Reading the interface between a minibinder and a TetR-like protein

The starting design is a 64-residue, three-helix minibinder that lays its second helix against a helical, largely hydrophobic surface of its target, the TetR-like C-terminal domain-containing protein from uncultured Subdoligranulum sp.

Target sequence: MDFLEENQGMVRTILNSNGKTVVLGVLNEQLEWDMKQHFRTAAQAGANPRQDPELLAVLYSGAVINCAQWWLTRGSRMTKEQVVDQFALLVQRL

Starting design: SNILERALEIAKEIDPKNPLSVIALIKILAALTYYAPAQRGDPGAKEPAERYLEEAEETVKALN

Backbone model:
């Protein structure tokens, strides 16, 4: 018998409430900070001259968090490979 | 292999039944935001792409 499979629904429910919100919030802040440093450095080198580095960081960190959260809760009909591939196509033009 | 191929390989190891898998997927997608700049050779884009993929791989191993 697979004990973990029988209990995964309960763990997922708990994480879809308060615990998930806290973890995603912390990760979002860490991603946003990392991306802001990258976009500031890229701007100093001439990249994205018409776009604010902080706004870019907010937009990209938000997209990452929302995409991952959506897949886990509502997007399970798509494989994680499909999500990765389609996300890569989206950001490739940036 | 390139950043996209490595991201797909790590994603194959993600267990969708484990709710903590969202952390690994977040790190994979974060690496992909650096993909096009890293491919162009933009300064400082390759390191974070590789770092996030390494962290995603470590996360998947820890969740097994």
């Amino acid at each position: 018998m697979d004990f973990l499979e029988e209990n995964q629904g309960m763990v997922r429910t708990i994480l879809n409430s308060n615990g998930k919100t806290v973890v995603l919030g912390v990760l979002n802040e860490q991603l946003e900070w990392d991306m802001k440093q990258h976009f500031r450095t890229a701007a100093q080198a001439g990249a994205n001259p018409r776009q604010d580095p902080e706004l870019l960081a907010v937009l990209y960190s938000g997209a990452v968090i929302n995409c991952a959260q959506w897949w886990l809760t509502r997007g399970s009909r798509m494989t994680k490979e499909q999500v990765v591939d389609q996300f890569a196509l989206l950001v490739q033009r940036l | 292999s390139n950043i996209l191929e490595r991201a797909l390989e790590i994603a194959k190891e993600i267990d969708p039944k484990n709710p903590l898998s969202v952390i690994a997927l977040i790190k994979i997608l974060a690496a992909l935001t650096y993909y096009a700049p890293a491919q162009r050779g933009d300064p400082g884009a390759k390191e974070p792409a590789e770092r996030y993929l390494e962290e995603a791989e470590e996360t998947v191993k820890a969740l097994n």

On the binder's helix 2, Val22, Leu25, Ile26, Leu29, Leu32 and Thr33 cover a patch that includes target Val64, Ala68, Trp71 and Phe87. Helix 1 rests against target Glu81 and Val84, while helix 3 reaches target Asp34. All structures and binding outcomes here are computed, so they are plausible estimates rather than measurements.

Q: Should I14L be avoided?

A: Not necessarily; it is predicted to be neutral. In the binder's first loop, Ile14 lies against target Lys80 and hydrogen-bonds to it through the backbone. Leucine keeps the packing without the bond, which suggests that the bond adds little. The starting design remains the running best.

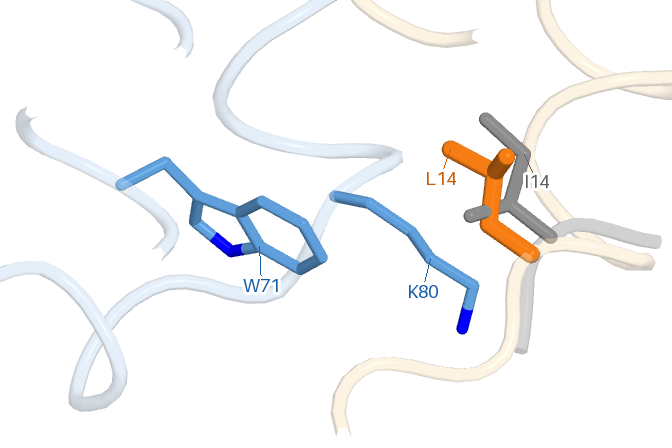
I14L beside target Trp71 and Lys80, with the old side chain gray, the new one orange and target residues blue. Dashes in these pictures mark polar contacts in a single prediction; the text counts only contacts that most of the models share.

Q: True or false: relative to the running best, Y52F would favor binding.

A: False; predicted binding falls sharply, and the mutant is set aside. Tyr52, on the binder's helix 3, touches target Leu31 and hydrogen-bonds to target Asp34. Phenylalanine still meets Leu31 but has no hydroxyl to offer the carboxylate, the likely reason for the loss.

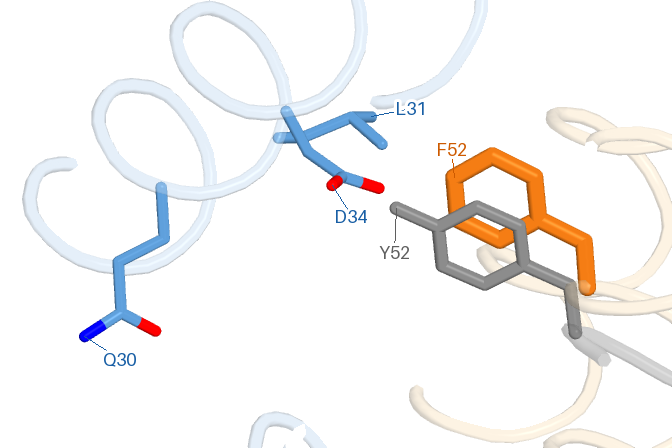
Y52F with target Gln30, Leu31 and Asp34.

Q: Up, down or flat: how does A11V affect binding?

A: Up, in the prediction. Ala11, on the binder's helix 1, scarcely reaches target Lys80, Glu81 and Val84, whereas valine nestles against all three. Its two extra methyl groups probably fill spare room there. Binder Leu4 and Leu20 also gain contacts, though binder Lys12 leaves Glu81. This mutant becomes the running best, and Val11 carries forward.

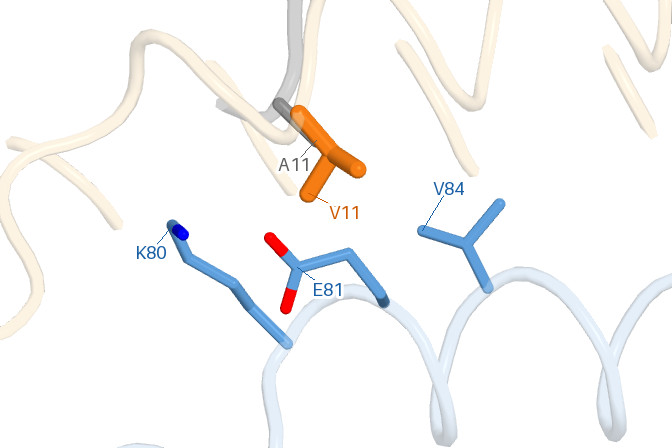
A11V with target Lys80, Glu81 and Val84.

Q: Should V22I be avoided?

A: Not necessarily; modelled binding is about the same. Binder Val22, early in helix 2, already sits against target Ala68 and Leu72. Isoleucine keeps both and adds target Leu24, so the site seems to accept a longer branched side chain without rewarding it. Valine stays.

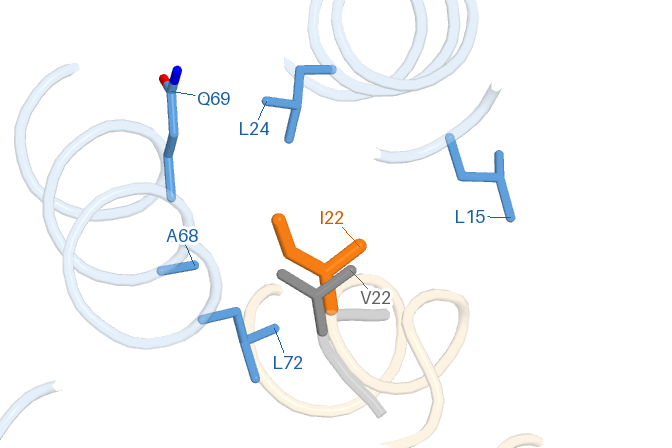
V22I with target Leu24, Ala68 and Leu72.

Q: True or false: V11A, Y52F and E55K together would favor binding.

A: False; they are predicted to weaken it, and none is kept. Binder Ala11 gives up valine's packing, and Phe52 touches target Asp34 without hydrogen-bonding to it. On helix 3, Lys55 replaces a glutamate that sits close to the like charges of target Asp2 and Glu5. That relief may explain why the setback is milder than with Y52F alone, although the lysine makes little contact.

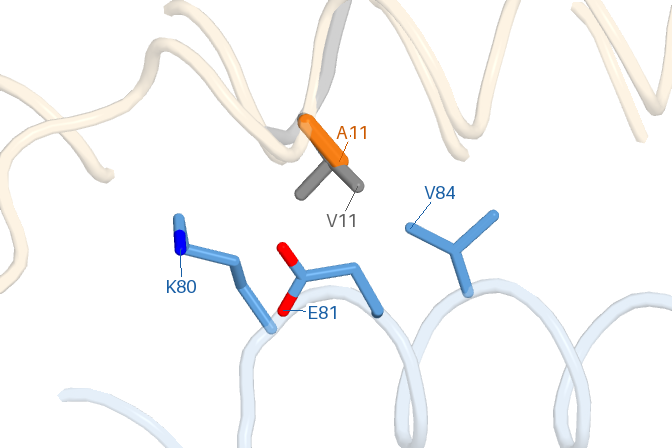
V11A with target Lys80, Glu81 and Val84.

Q: Up, down or flat: how does Y34E affect binding?

A: Down, as computed. Tyr34, on the binder's helix 2, leans on target Met35 and His38. Glutamate hydrogen-bonds to His38 but loses Met35, and binder Asp42 loses its own bond to that histidine. The mutant apparently trades one polar bond for another while surrendering aromatic packing, so tyrosine stays.

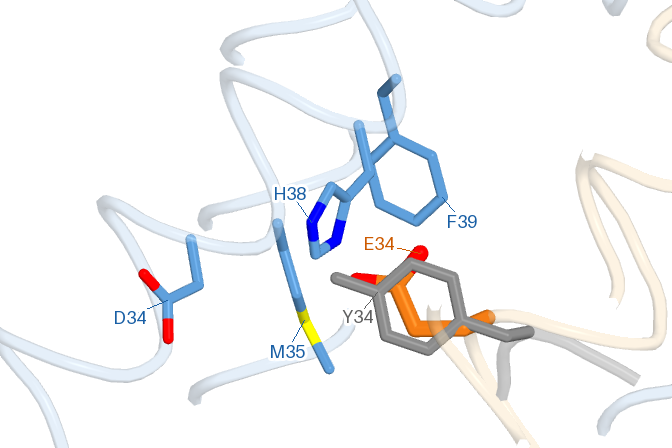
Y34E with target Asp34, Met35, His38 and Phe39.

Q: Should the combination of P16Y, N18D and L25V be avoided?

A: Yes, predicted binding drops. In the binder's first loop, Tyr16 extends proline's contact with target Trp71 to Leu72 and Lys80, and Asp18 forms a salt bridge with target Arg12, which asparagine only grazes. On helix 2, Val25 keeps target Ala68 and Trp71 and adds Leu72. However, binder Leu4, Val11 and Ile14 each lose a contact. These losses may outweigh the gains, but no single substitution can be blamed. The running best stands.

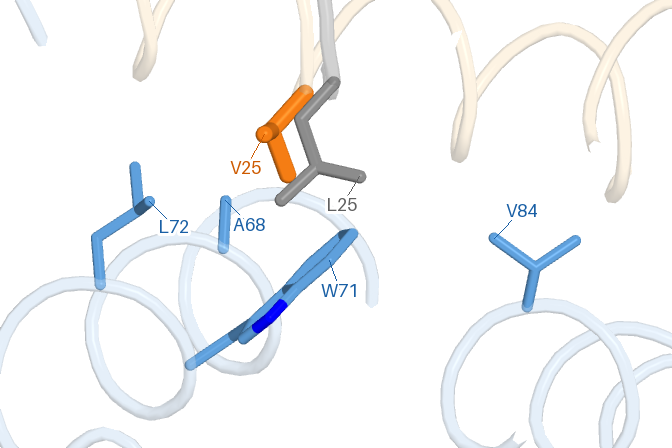
L25V with target Ala68, Trp71, Leu72 and Val84.

Q: True or false: relative to the running best, L29I would favor binding.

A: False; a large loss is predicted. Binder Leu29, midway along helix 2, sits among target Val64, Cys67, Val84 and Phe87. Isoleucine exchanges Val84 for target Ala68, and binder Ile26 loses touch with Val64. The two side chains are the same size, so branching nearer the backbone probably spoils the fit. Leucine stays.

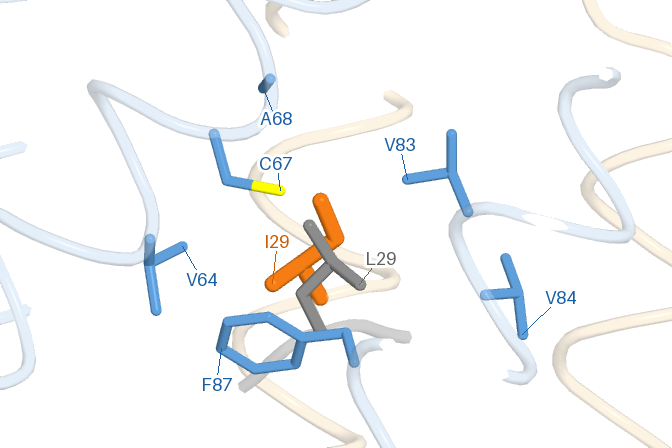
L29I with target Val64, Cys67, Ala68, Val84 and Phe87.

Q: Up, down or flat: how does Q39L affect binding?

A: Flat, by prediction. Gln39, late in the binder's helix 2, only brushes target Gln92, and leucine finds no lasting partner. A hydrophobic side chain presumably gains nothing with no surface to cover, and it is not adopted.

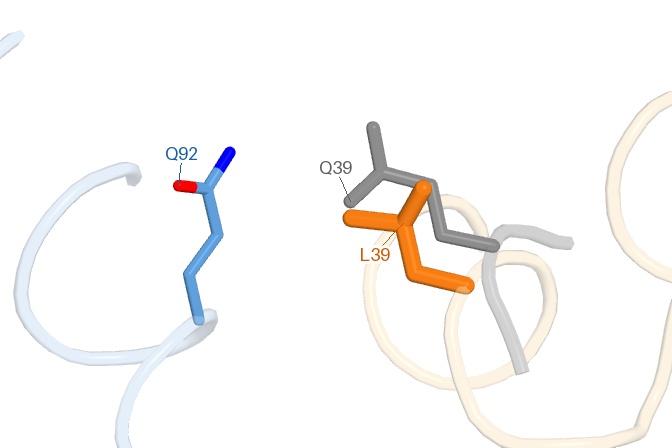
Q39L with target Gln92.

Q: Should K27Y be avoided?

A: Not necessarily; expected binding hardly moves. Lys27, on the binder's helix 2, forms a salt bridge with target Glu5, while tyrosine instead lies against target Met1 and Leu27. The new packing seems to offset the lost charge pair. Lysine is retained.

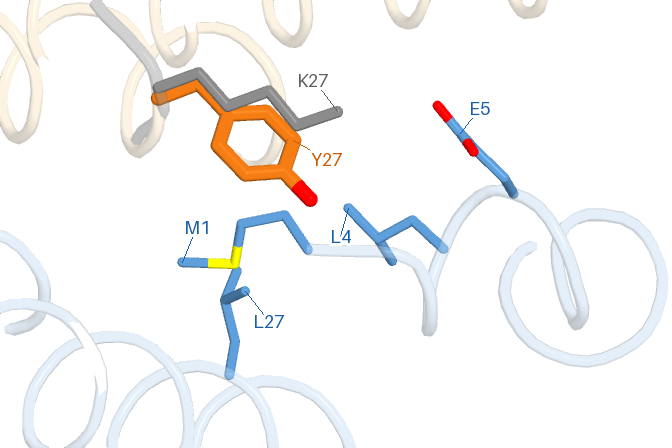
K27Y with target Met1, Glu5 and Leu27.

Q: True or false: L29H would favor binding to the target.

A: False; modelled binding is far weaker, and the running best holds. Binder His29 touches the same target residues as leucine does, Val64, Cys67, Val84 and Phe87, so its contacts alone do not explain the result. Burying a polar ring among these nonpolar side chains is the likely cost.

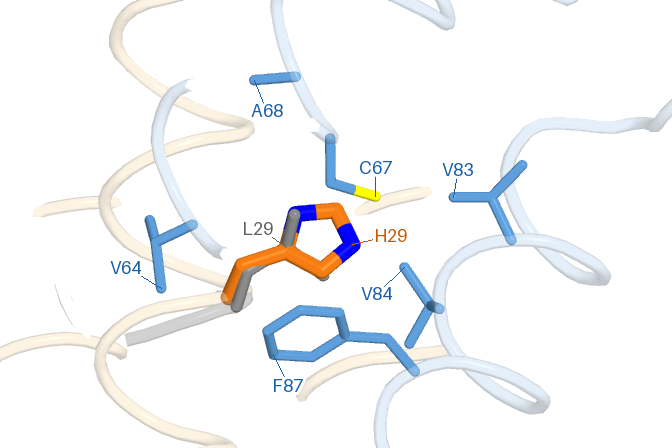
L29H with target Val64, Cys67, Val84 and Phe87.

Q: Up, down or flat: how does L4S affect binding?

A: Flat, as modelled. Leu4, near the start of the binder's helix 1, rests on target Ala88, which the small, polar serine hardly reaches. This peripheral contact appears dispensable, but removing it brings no benefit, so leucine remains.

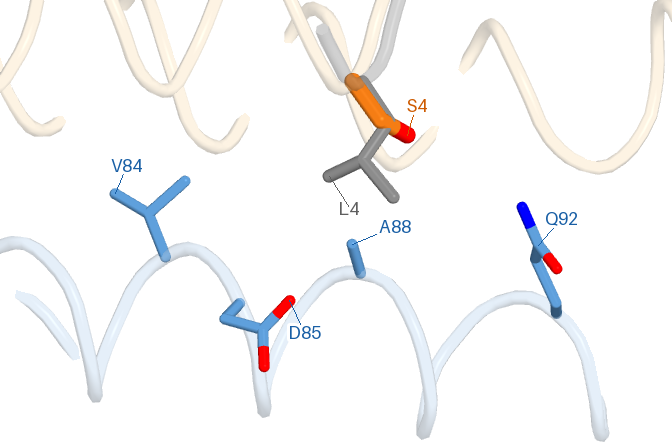
L4S with target Ala88 and Gln92.

Q: Should the combination of L8N, I26W and Q39N be avoided?

A: Not necessarily; the prediction is neutral. On the binder's helix 1, Asn8 replaces packing against target Val84 and Asp85 with a hydrogen bond to Asp85. On helix 2, Trp26 keeps isoleucine's contacts with target Val64, Ile65 and Ala68, spreads to target Leu24, Leu27 and Leu31, and hydrogen-bonds to target Asn28. Binder Asn39, like glutamine, skims target Gln92. Gains and losses may cancel, or each may be small. None carries forward.

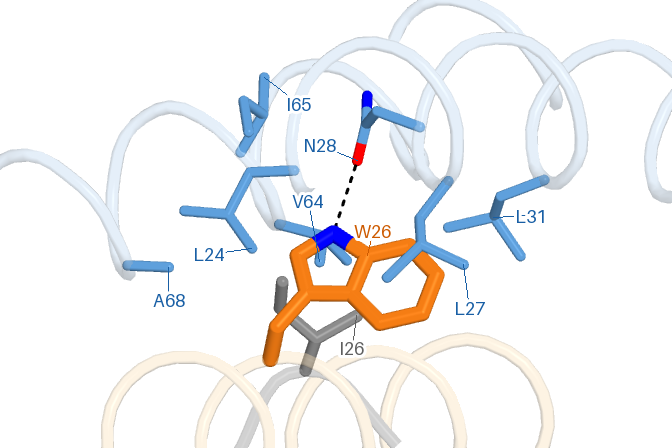
I26W with target Leu24, Leu27, Asn28, Leu31, Val64, Ile65 and Ala68.

Q: True or false: A7L, L20R and L25V together would favor binding.

A: False; predicted binding falls steeply, and the mutant is dropped. Leu20, early in the binder's helix 2, contacts target Val11, Arg12 and Leu15, but arginine holds none of them, perhaps repelled by Arg12. Binder Leu7, on helix 1, loses alanine's faint touch on target Val84, and binder Val25 again adds target Leu72. The binder also shifts on the target. Arg20 is a plausible cause, but L25V has now appeared in two weaker mutants and cannot be cleared.

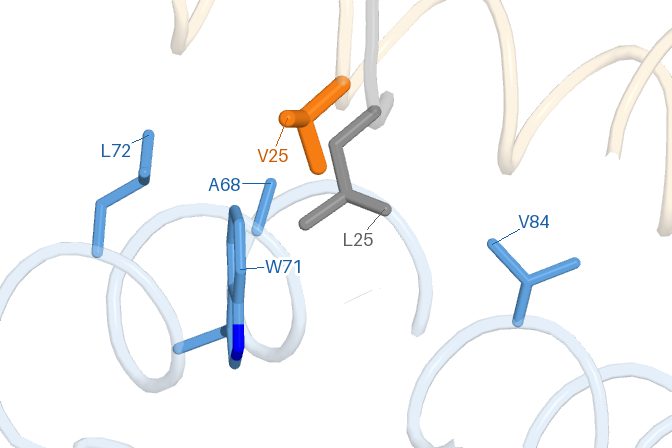
L25V with target Ala68, Trp71, Leu72 and Val84.

Q: Up, down or flat: how does the mutant with T33N, A45T and Y52T affect binding?

A: Far down, in the prediction. Binder Asn33 keeps threonine's partners, target Met35, Tyr60 and Phe87, but brings a more polar group among them. On the binder's helix 3, position 45 stays marginal, while the short Thr52 loses both target Leu31 and the bond to target Asp34. That echoes Y52F, though the asparagine may contribute too. All three are discarded.

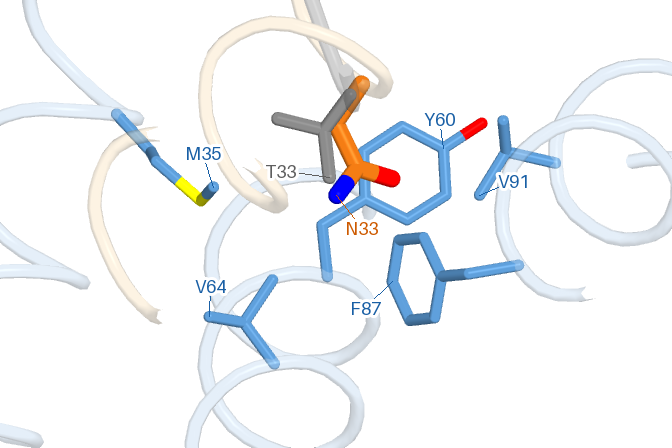
T33N with target Met35, Tyr60 and Phe87.

Q: Should the combination of P16D, T33V and P37A be avoided?

A: No, it boosts predicted binding. In the binder's first loop, Asp16 exchanges proline's contact with target Trp71 for a salt bridge to target Lys80. On helix 2, Val33 replaces threonine's hydroxyl with a methyl, keeping target Met35, Tyr60 and Phe87 and adding Val91, which should suit this nonpolar patch. Binder Ala37 makes as little contact as proline, but may relax the helix, and nearby binder Arg40 now hydrogen-bonds to the backbone of target Val91. The credit cannot be divided, and all three enter the running best.

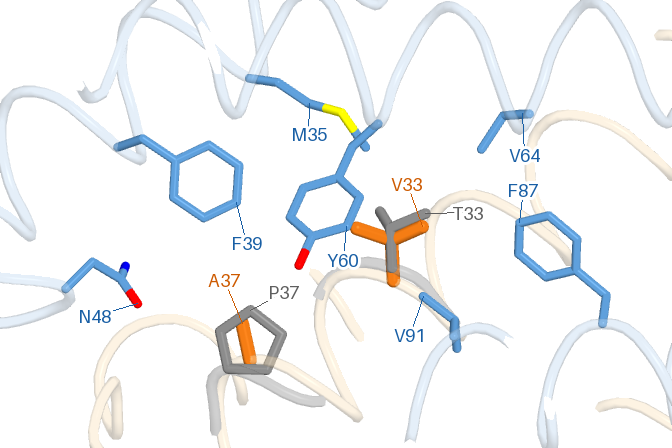
T33V and P37A with target Met35, Phe39, Tyr60, Phe87 and Val91.

The best design overall carries A11V, P16D, T33V and P37A. It is predicted to bind far better than the start, with a confidently modelled interface.

Final design: SNILERALEIVKEIDDKNPLSVIALIKILAALVYYAAAQRGDPGAKEPAERYLEEAEETVKALN

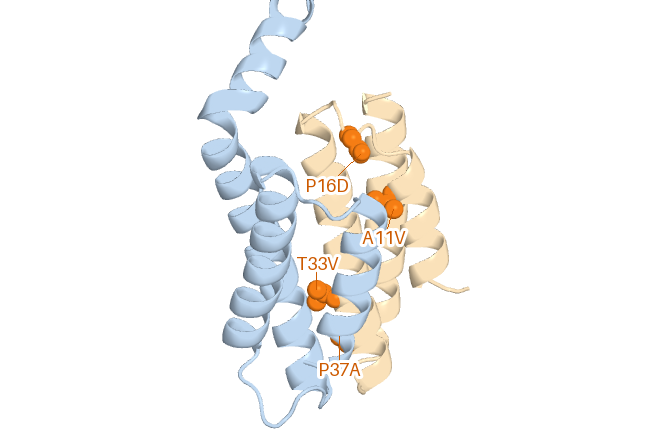
The final complex, with the target pale blue, the binder pale orange and the side chains that differ from the start as orange spheres.

The predictions favor a binder with a hydrophobic stripe along helix 2, at positions 22, 25, 26, 29, 32 and 33. Position 29 needs leucine's shape as well as its nonpolar character, whereas position 22 takes valine or isoleucine. Around that stripe, they favor binder Val11 against target Val84, Tyr34 against target Met35 and His38, and Tyr52 with its hydroxyl on target Asp34. Binder Asp16, Val33 and Ala37 are favored as a set, while positions 4, 14, 27 and 39 tolerate the substitutions tried. The changes to avoid in the binder are isoleucine or histidine at 29, glutamate at 34 and loss of tyrosine at 52. Binder Arg20, Val25 and Asn33 also deserve caution, although that evidence comes only from combined substitutions.